Binder design against an AB hydrolase-1 domain-containing protein

The target is an AB hydrolase-1 domain-containing protein from Pseudomonadota.

Target sequence: MNLLQRNNVRVAGNGPATMIFSHGFGCDQTMWRYVAPTFEGRYRTVLFDLVGSGGSDLASYDYQKYGSLHGYASDVLQIVEAFATGPVIFIGHSVSATIGMLAAIEAPQRFAANVMVGPSPSFINDGDYVGGFSQADIEDLLEIESFLHETGL

Starting minibinder sequence: MKVAVIHFTEDGVYVEVYDGDDFPEALSDSDDDDSVVVVSSDDDDLDLEDLEAIYVGPNVSLREL

In silico complex, binder last:
């Protein structure tokens, strides 16, 4: 699978850790054009478009896969494996704040930090959970914290 | 794990720090586009200037579009 084309990935900068910038609803990676360059001297930077947005490959859109945010989180993990070096600092705007946390729940050893910019947009809140997280997702996150302490990172 | 909620308001920048066990409370205290929540290991390198740049950058870009 060609992730460069699927997600229109752009890699720049250099550093011992990788910053990954993920855009919010109705946007694309160009929303980061003024902030990402300020980090290129200290970090490897990875920008991408969620499938269905910007310059992404629309033929890759799978309605079952992207029927939940876990489909987008799976794409994030593939991008991390293909393009990131060292620990990841994930920067997610709006819906991508939730996507990033779901990815971190699944592979906690890859993420040093998740930066959630505007994480509680009203359009992704649903009933019994906050910021787009279900109660089960929150419980998984709390277990990840315990796991990270046990592994020494 | 640390959780910090940063509010960028017209009255100033306000920071609240939570233990990782309080992540659900931190999320419920966050605002729409005026807040940044950082979930990190105990050894993160991000400072307030970096977080402000991350917050301000997207908002400047959106206004130019």
């Amino acid at each position: 699978m060609n992730l460069l084309q699927r997600n229109n990935v752009r890699v720049a900068g250099n550093g011992p850790a990788t910053m990954i910038f993920s855009h919010g609803f109705g946007c694309d990676q160009t929303m980061w054009r003024y902030v990402a360059p300020t980090f290129e001297g200290r970090y490897r930077t990875v920008l991408f478009d969620l499938v269905g947005s910007g310059g992404s490959d629309l033929a890759s859109y799978d309605y079952q896969k992207y029927g939940s945010l876990h489909g987008y989180a799976s794409d994030v993990l593939q991008i991390v494996e293909a393009f990131a070096t060292g620990p990841v600092i994930f920067i997610g705007h709006s819906v991508s704040a939730t996507i990033g946390m779901l990815a971190a729940i699944e592979a906690p050893q890859r993420f040093a930090a998740n930066v959630m910019v505007g994480p509680s947009p009203s359009f992704i809140n649903d009933g019994d959970y906050v910021g787009g997280f279900s109660q089960a997702d929150i419980e998984d996150l709390l277990e990840i914290e315990s796991f990270l302490h046990e592994t020494g990172l | 794990m640390k959780v910090a909620v940063i509010h960028f308001t017209e009255d100033g920048v306000y920071v609240e720090v939570y233990d990782g066990d309080d992540f659900p409370e931190a999320l419920s205290d966050s605002d729409d586009d005026d807040s940044v929540v950082v979930v990190s290991s105990d050894d993160d390198d991000l400072d307030l200037e970096d977080l402000e740049a991350i917050y301000v950058g997207p908002n400047v870009s959106l206004r130019e579009l």

All structures and effects on binding described here are computed predictions, and none has been measured in a laboratory.

1. Q: What does F23W+V39Y, in the binder's first helix and third strand, do to the starting design? A: Predicted affinity decreases sharply, so the start remains the parent, the best design so far. In it, binder Phe23 rests against target Met116, while binder Val39 touches target Met101 and pairs its backbone with target Asn114. The variant cannot be placed reliably on the target. The larger rings may crowd these sites, but neither edit is tested alone.

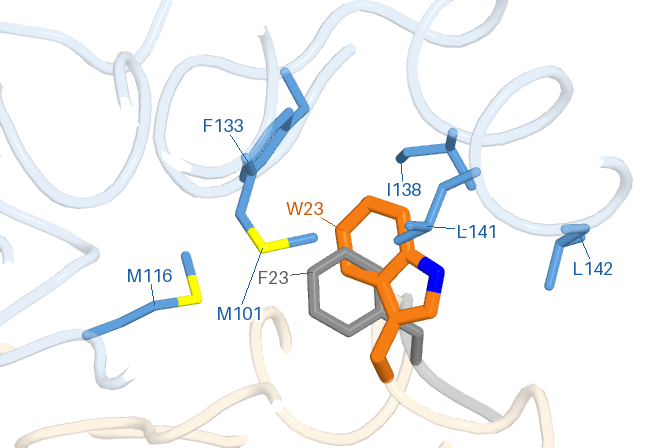
F23W is overlaid on the parent's pose near target Met101, Met116 and Leu141, with the old side chain gray, the new one orange and target residues blue. Throughout, dashed lines are the polar contacts of just the one model drawn; the text counts only contacts that most of the models share.

2. Q: How does V39E+L46A, in the third strand and the following loop, fare? A: The design is predicted to bind far more weakly and is dropped. Binder Val39 and Leu46 originally meet target Met101 and Ile89, respectively, and the new arrangement is uncertain. Putting a charge beside methionine and shortening a leucine could each undermine hydrophobic packing.

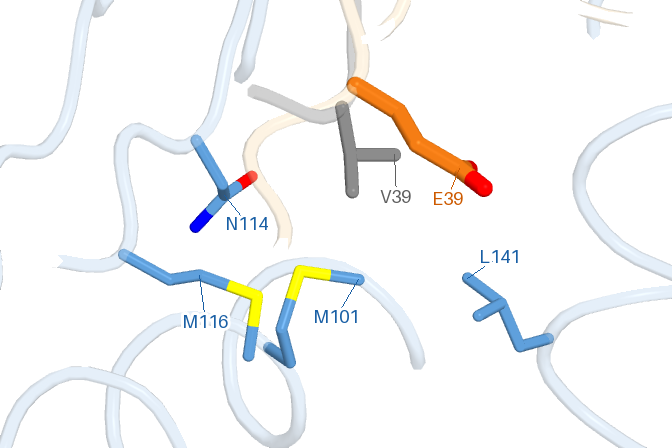
V39E is overlaid on the parent's pose near target Met101, Asn114 and Met116.

3. Q: What follows from L46I+D50S, in that loop and the second helix? A: Predicted affinity decreases, and the parent stays. No dependable pose emerges. Serine lacks the charge that lets binder Asp50, lying against target Phe39, form a salt bridge with target Arg42. Isoleucine also branches differently from leucine and may fit target Ile89 less well, so either edit could be responsible.

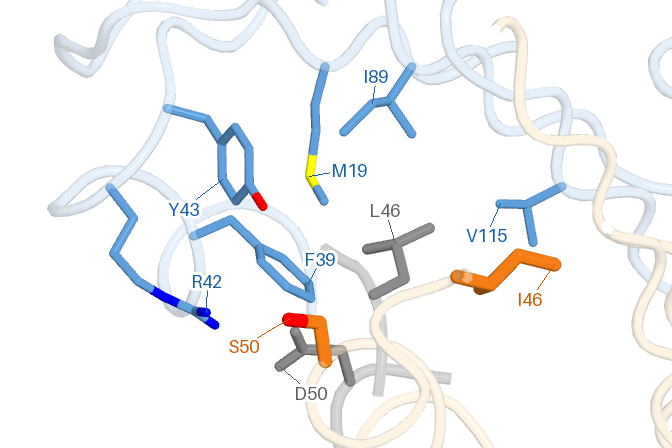
L46I+D50S is overlaid on the parent's pose near target Phe39, Arg42 and Ile89.

4. Q: What is the effect of the loop edits M1R+D33L? A: Much weaker binding is predicted, and neither edit is kept. Binder Met1 and Asp33 have no consistent target partners in the parent, and the variant's placement is unresolved. The contacts do not explain this loss.

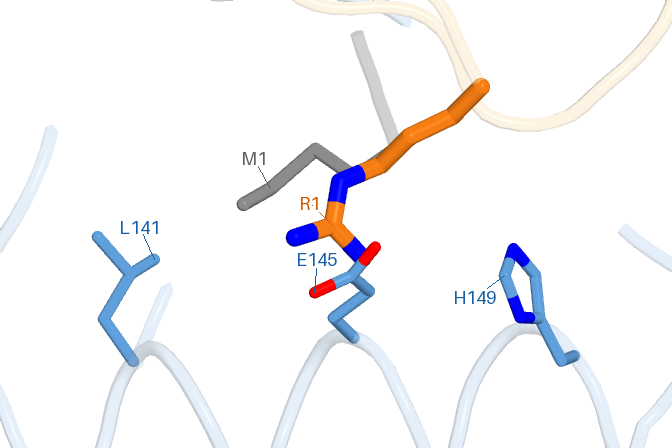
M1R is overlaid on the parent's pose near target Leu141, Glu145 and His149.

5. Q: How does M1V+L27G+L46R, spanning two loops and the first helix, compare? A: Predicted affinity decreases greatly, leaving the parent in place. Binder Leu27 originally touches target Pro119, and binder Leu46 touches target Ile89. Glycine removes a side chain and can loosen a helix, while arginine brings charge to a nonpolar contact. Without a reliable pose, these remain only plausible causes.

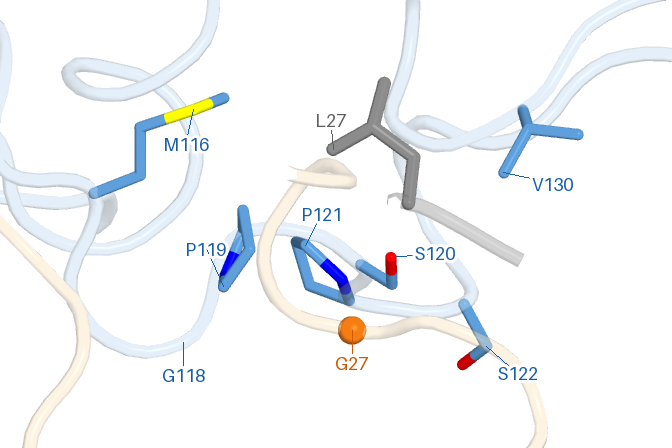
L27G is overlaid on the parent's pose near target Met116, Pro119 and Pro121.

6. Q: What happens with L46S+D50E+E64V, one loop edit and two in the second helix? A: The design is predicted to bind much more weakly and is discarded. Its pose is uncertain. Serine offers target Ile89 little hydrophobic surface, and the longer glutamate may shift the salt bridge with target Arg42. Binder Glu64 has no stable contact in the parent, so its part is unclear.

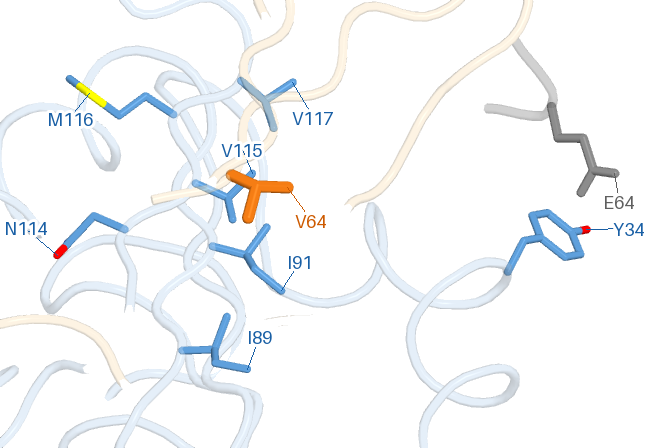
E64V is overlaid on the parent's pose, with target Tyr34, Ile91 and Val117 drawn.

7. Q: What does P24L do in the first helix? A: Predicted affinity increases sharply, and this design becomes the parent. Binder Pro24 has no regular partner, whereas Leu24 lies against target Leu141 and Glu145 and hydrogen bonds to the latter through its backbone. Binder Phe23 also reaches target Glu145, and binder Asp21 bonds to target His149, although strand contacts with target Gly118 and Pro119 disappear. Leucine probably helps by supplying both a hydrophobic side chain and the backbone NH that proline lacks.

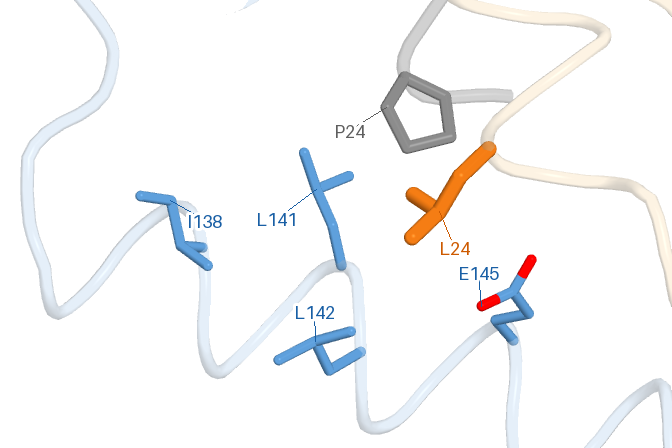
P24L is shown with target Leu141, Leu142 and Glu145.

8. Q: How does D21G+S40Q+P58A, in a loop, the third strand and the second helix, fare? A: It is predicted to bind more tightly, and all three edits carry forward. Binder Gly21 gives up the hydrogen bond to target His149, while Gln40 keeps its predecessor's contact with target Ala113. Binder Ala58 leaves target Met31 but retains Trp32, and binder Leu62 now meets target His93. Alanine may suit the helix better than proline, though no edit can be credited separately.

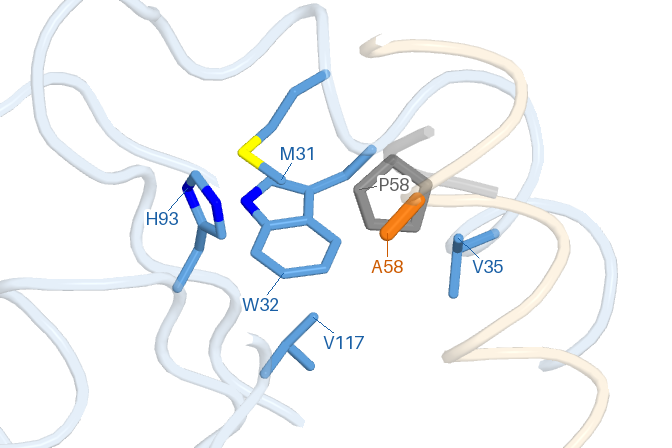
P58A is shown with target Met31, Trp32 and His93.

9. Q: What follows from F23H in the first helix? A: Predicted affinity decreases steeply, so binder Phe23 stays. Its ring nestles among target Met116, Ile144, Glu145 and Leu148. Histidine keeps target Leu148 and hydrogen bonds to the backbone of target Glu145, His149 and Leu153, but leaves Met116 and Ile144. Binder Leu24 also loses target Leu141 and its bond to Glu145. The new polar contacts apparently cannot replace the burial of a nonpolar ring.

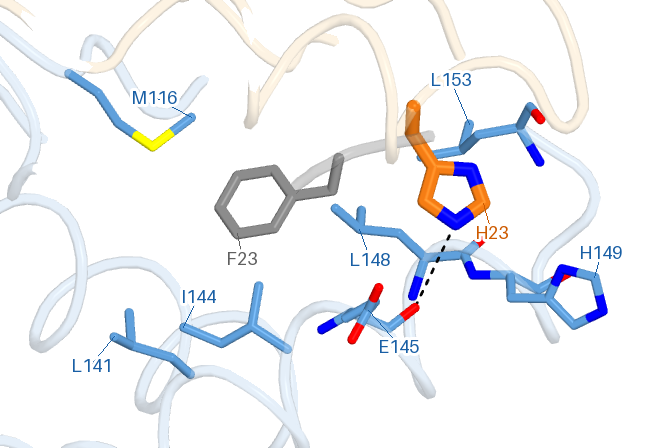
F23H is shown with target Met116, Ile144, Leu148 and His149.

10. Q: What is the effect of V37I+D45E, in the third strand and the following loop? A: Predicted affinity is about the same, and the parent is retained. Like valine, binder Ile37 pairs with the backbone of target Met116 and touches Met116 and Pro119. Binder Glu45 gains target Ala112, while binder Val38 loses target Val115, so the small changes may offset each other.

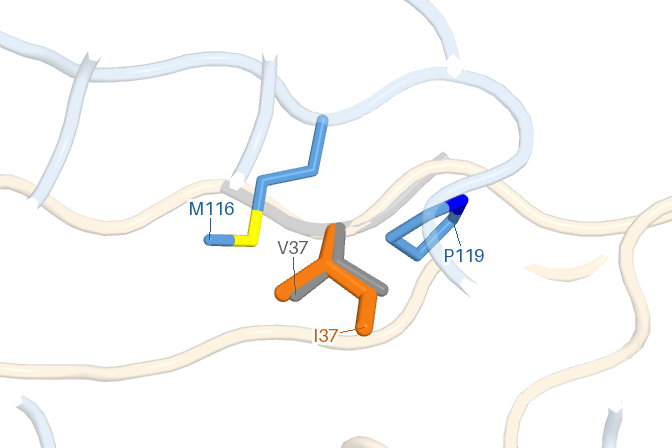
V37I is shown with target Met116 and Pro119.

11. Q: How does S30A+V60K, in a loop and the second helix, compare? A: Predicted affinity increases, making this the new parent. Binder Ser30 only grazes target Pro119 and Ser120, and Ala30 has no lasting contact. Binder Lys60 lies against target Tyr34, as valine does in the earlier design. Lysine's long chain and positive charge can suit an aromatic ring, but the contacts do not clearly account for the gain.

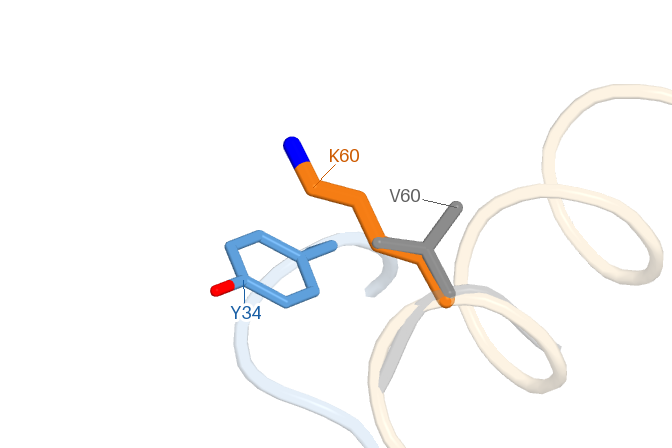
V60K is shown with target Tyr34.

12. Q: What happens with G20P+Q40Y, in a loop and the third strand? A: Tighter binding is predicted, and both edits are adopted. Where binder Gly20 merely brushes the target, Pro20 settles against target Leu148 and Gly152. Binder Tyr40 preserves the contact with target Ala113. Proline may add nonpolar surface and stiffen the loop, although the pair does not isolate its effect.

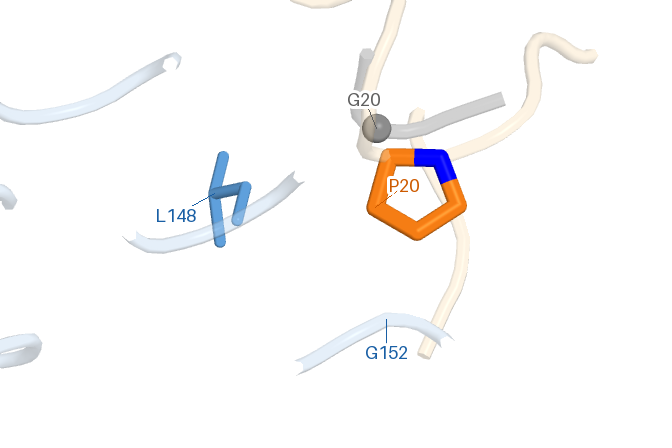
G20P is shown with target Leu148 and Gly152.

13. Q: What does D22N+L27Y do around the first helix? A: The design is predicted to bind more weakly and is set aside. Binder residue 22 skims target Glu145 in both forms. Binder Leu27 fits among target Met116, Pro119, Pro121 and Leu141, whereas tyrosine loses Pro121 and hydrogen bonds to the backbone of target Ser120. This largely nonpolar site may accommodate leucine better than a rigid ring with a polar tip.

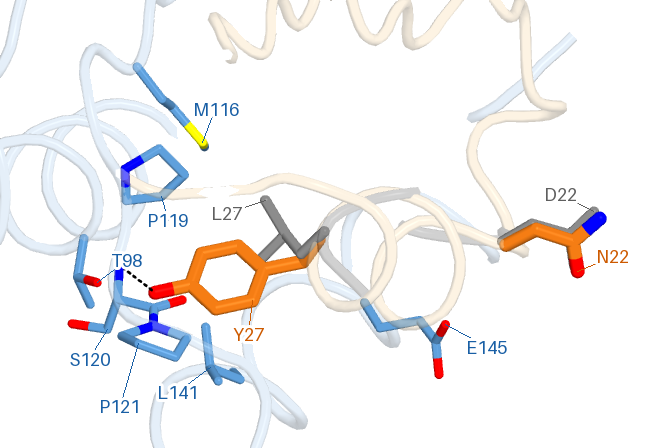
D22N+L27Y is shown with target Pro119, Ser120, Pro121 and Glu145.

14. Q: How does S35A+K60N, in the third strand and second helix, fare? A: Predicted affinity decreases, so the parent stands. Binder Ala35 loses serine's faint contact with target Gly118. Binder Asn60 still touches target Tyr34, but binder Ser61 loses its hydrogen bond to target Arg33. A short, neutral amide may serve this patch less well than lysine, though S35A could also contribute.

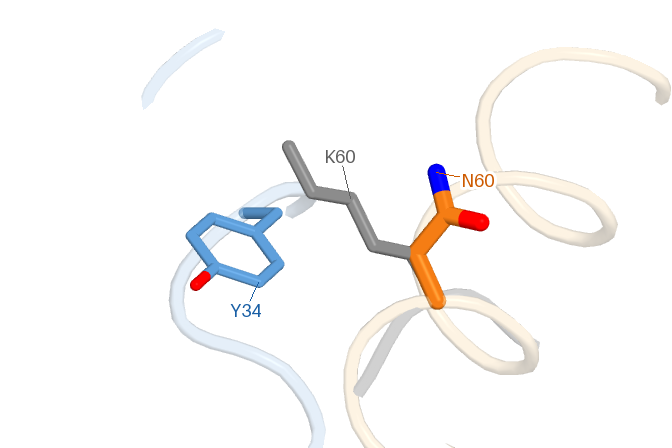
K60N is shown with target Tyr34.

15. Q: What follows from the loop edit D31N? A: Predicted affinity hardly changes, and the edit is not kept. Neither aspartate nor asparagine at binder position 31 engages the target consistently, which suggests that this charge matters little.

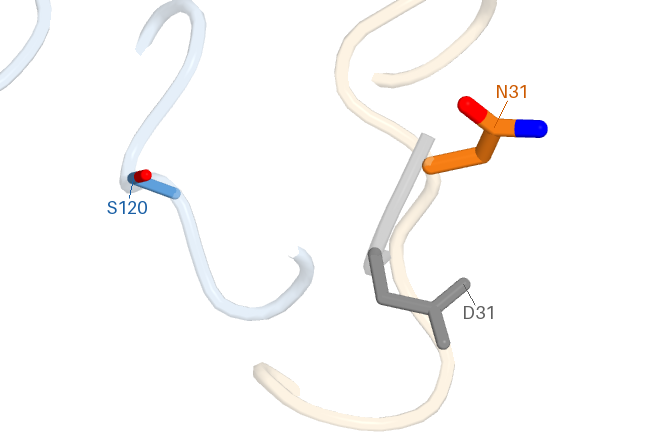
D31N is shown with target Ser120.

16. Q: What is the effect of V38L+Y40Q+S41R, along and just beyond the third strand? A: The design is predicted to bind about as tightly as the parent, which stays. Binder Leu38 and Gln40 make looser contact with target Val115 and Ala113 than their predecessors. Binder Arg41 preserves backbone pairing with target Ala112, leans against it and adds a hydrogen bond to the backbone of target Pro108. Gains and losses may balance.

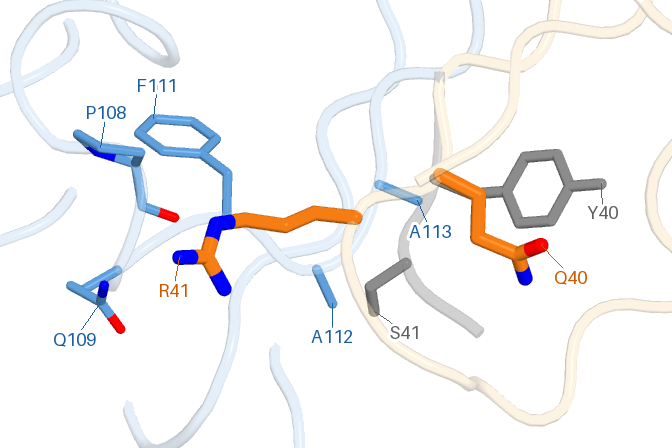
Y40Q+S41R is shown with target Pro108, Ala112 and Ala113.

17. Q: What does V36I do in the third strand? A: Predicted affinity holds roughly level, and the parent is unchanged. Binder Val36 lightly contacts target Val115 and Met116, while Ile36 rests against target Val117. The extra methyl group seems to fit without adding much.

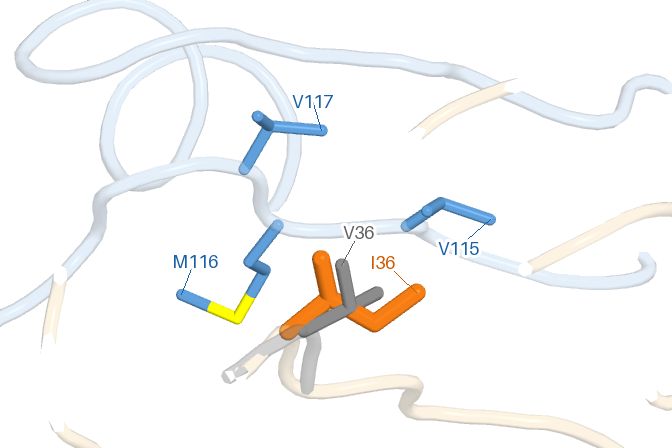
V36I is shown with target Val115, Met116 and Val117.

18. Q: How does D22N+V36I+Y40Q, in a loop and the third strand, compare? A: Predicted binding is essentially unchanged, and the parent is kept. Binder Ile36 again meets target Val117, binder Gln40 retains target Ala113, and binder Asn22 stays at the edge of target Glu145. This tolerance of D22N and Y40Q points indirectly to L27Y for the loss in design 13 and to G20P for the gain in design 12.

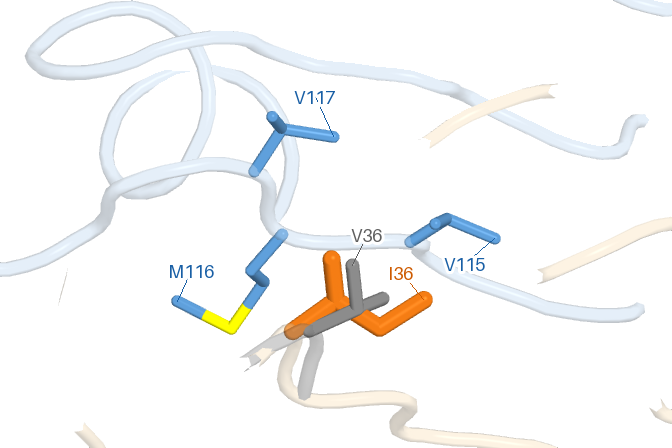
V36I is shown in this combination with target Val115, Met116 and Val117.

The best design overall is design 12, which is predicted to bind far more tightly than the start and carries G20P+D21G+P24L+S30A+S40Y+P58A+V60K.

Final sequence: MKVAVIHFTEDGVYVEVYDPGDFLEALSDADDDDSVVVVYSDDDDLDLEDLEAIYVGANKSLREL

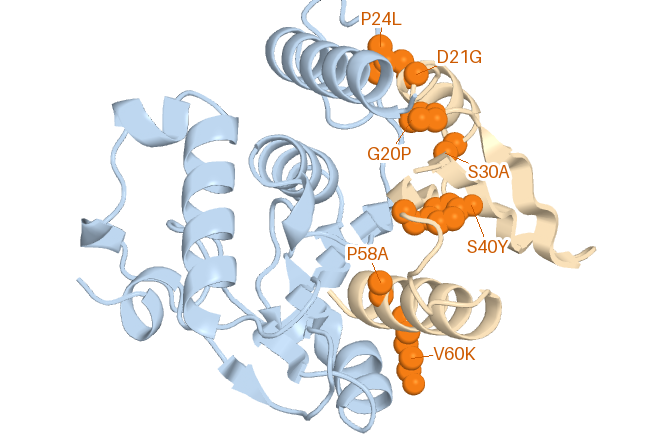
The whole final complex is shown with the target pale blue, the binder pale orange and side chains that differ from the start as orange spheres.

The predictions favor a hydrophobic cluster around the binder's first helix. Binder Phe23, Leu24 and Leu27 cover target Met116, Pro119, Pro121 and the helical face from Leu141 to Leu148, and binder Pro20 extends the patch to target Gly152. Leucine in place of proline at binder position 24 is the clearest single gain. Histidine at 23, and probably tyrosine at 27, are disfavored despite their added hydrogen bonds.

The favored designs also pair the backbones of binder Val37, Val39 and Ser41 with target Met116, Asn114 and Ala112, respectively. Several side chains along this stretch tolerate change, including those at binder positions 36, 37 and 40. Valine at 39 and leucine at 46 appear the safer choices against target Met101 and Ile89: every design replacing either is predicted to bind more weakly, though always with other edits present.

Along the second helix, the predictions favor keeping binder Asp50 beside target Arg42, Ala58 against target Trp32 and Lys60 against target Tyr34, each on evidence from combined edits. Binder Leu51 and Ile54 supply further nonpolar packing but are never varied. Overall, the models favor preserving the backbone pairing and the salt bridge, and they suggest avoiding charged, polar, much smaller or bulkier replacements at the main hydrophobic contacts.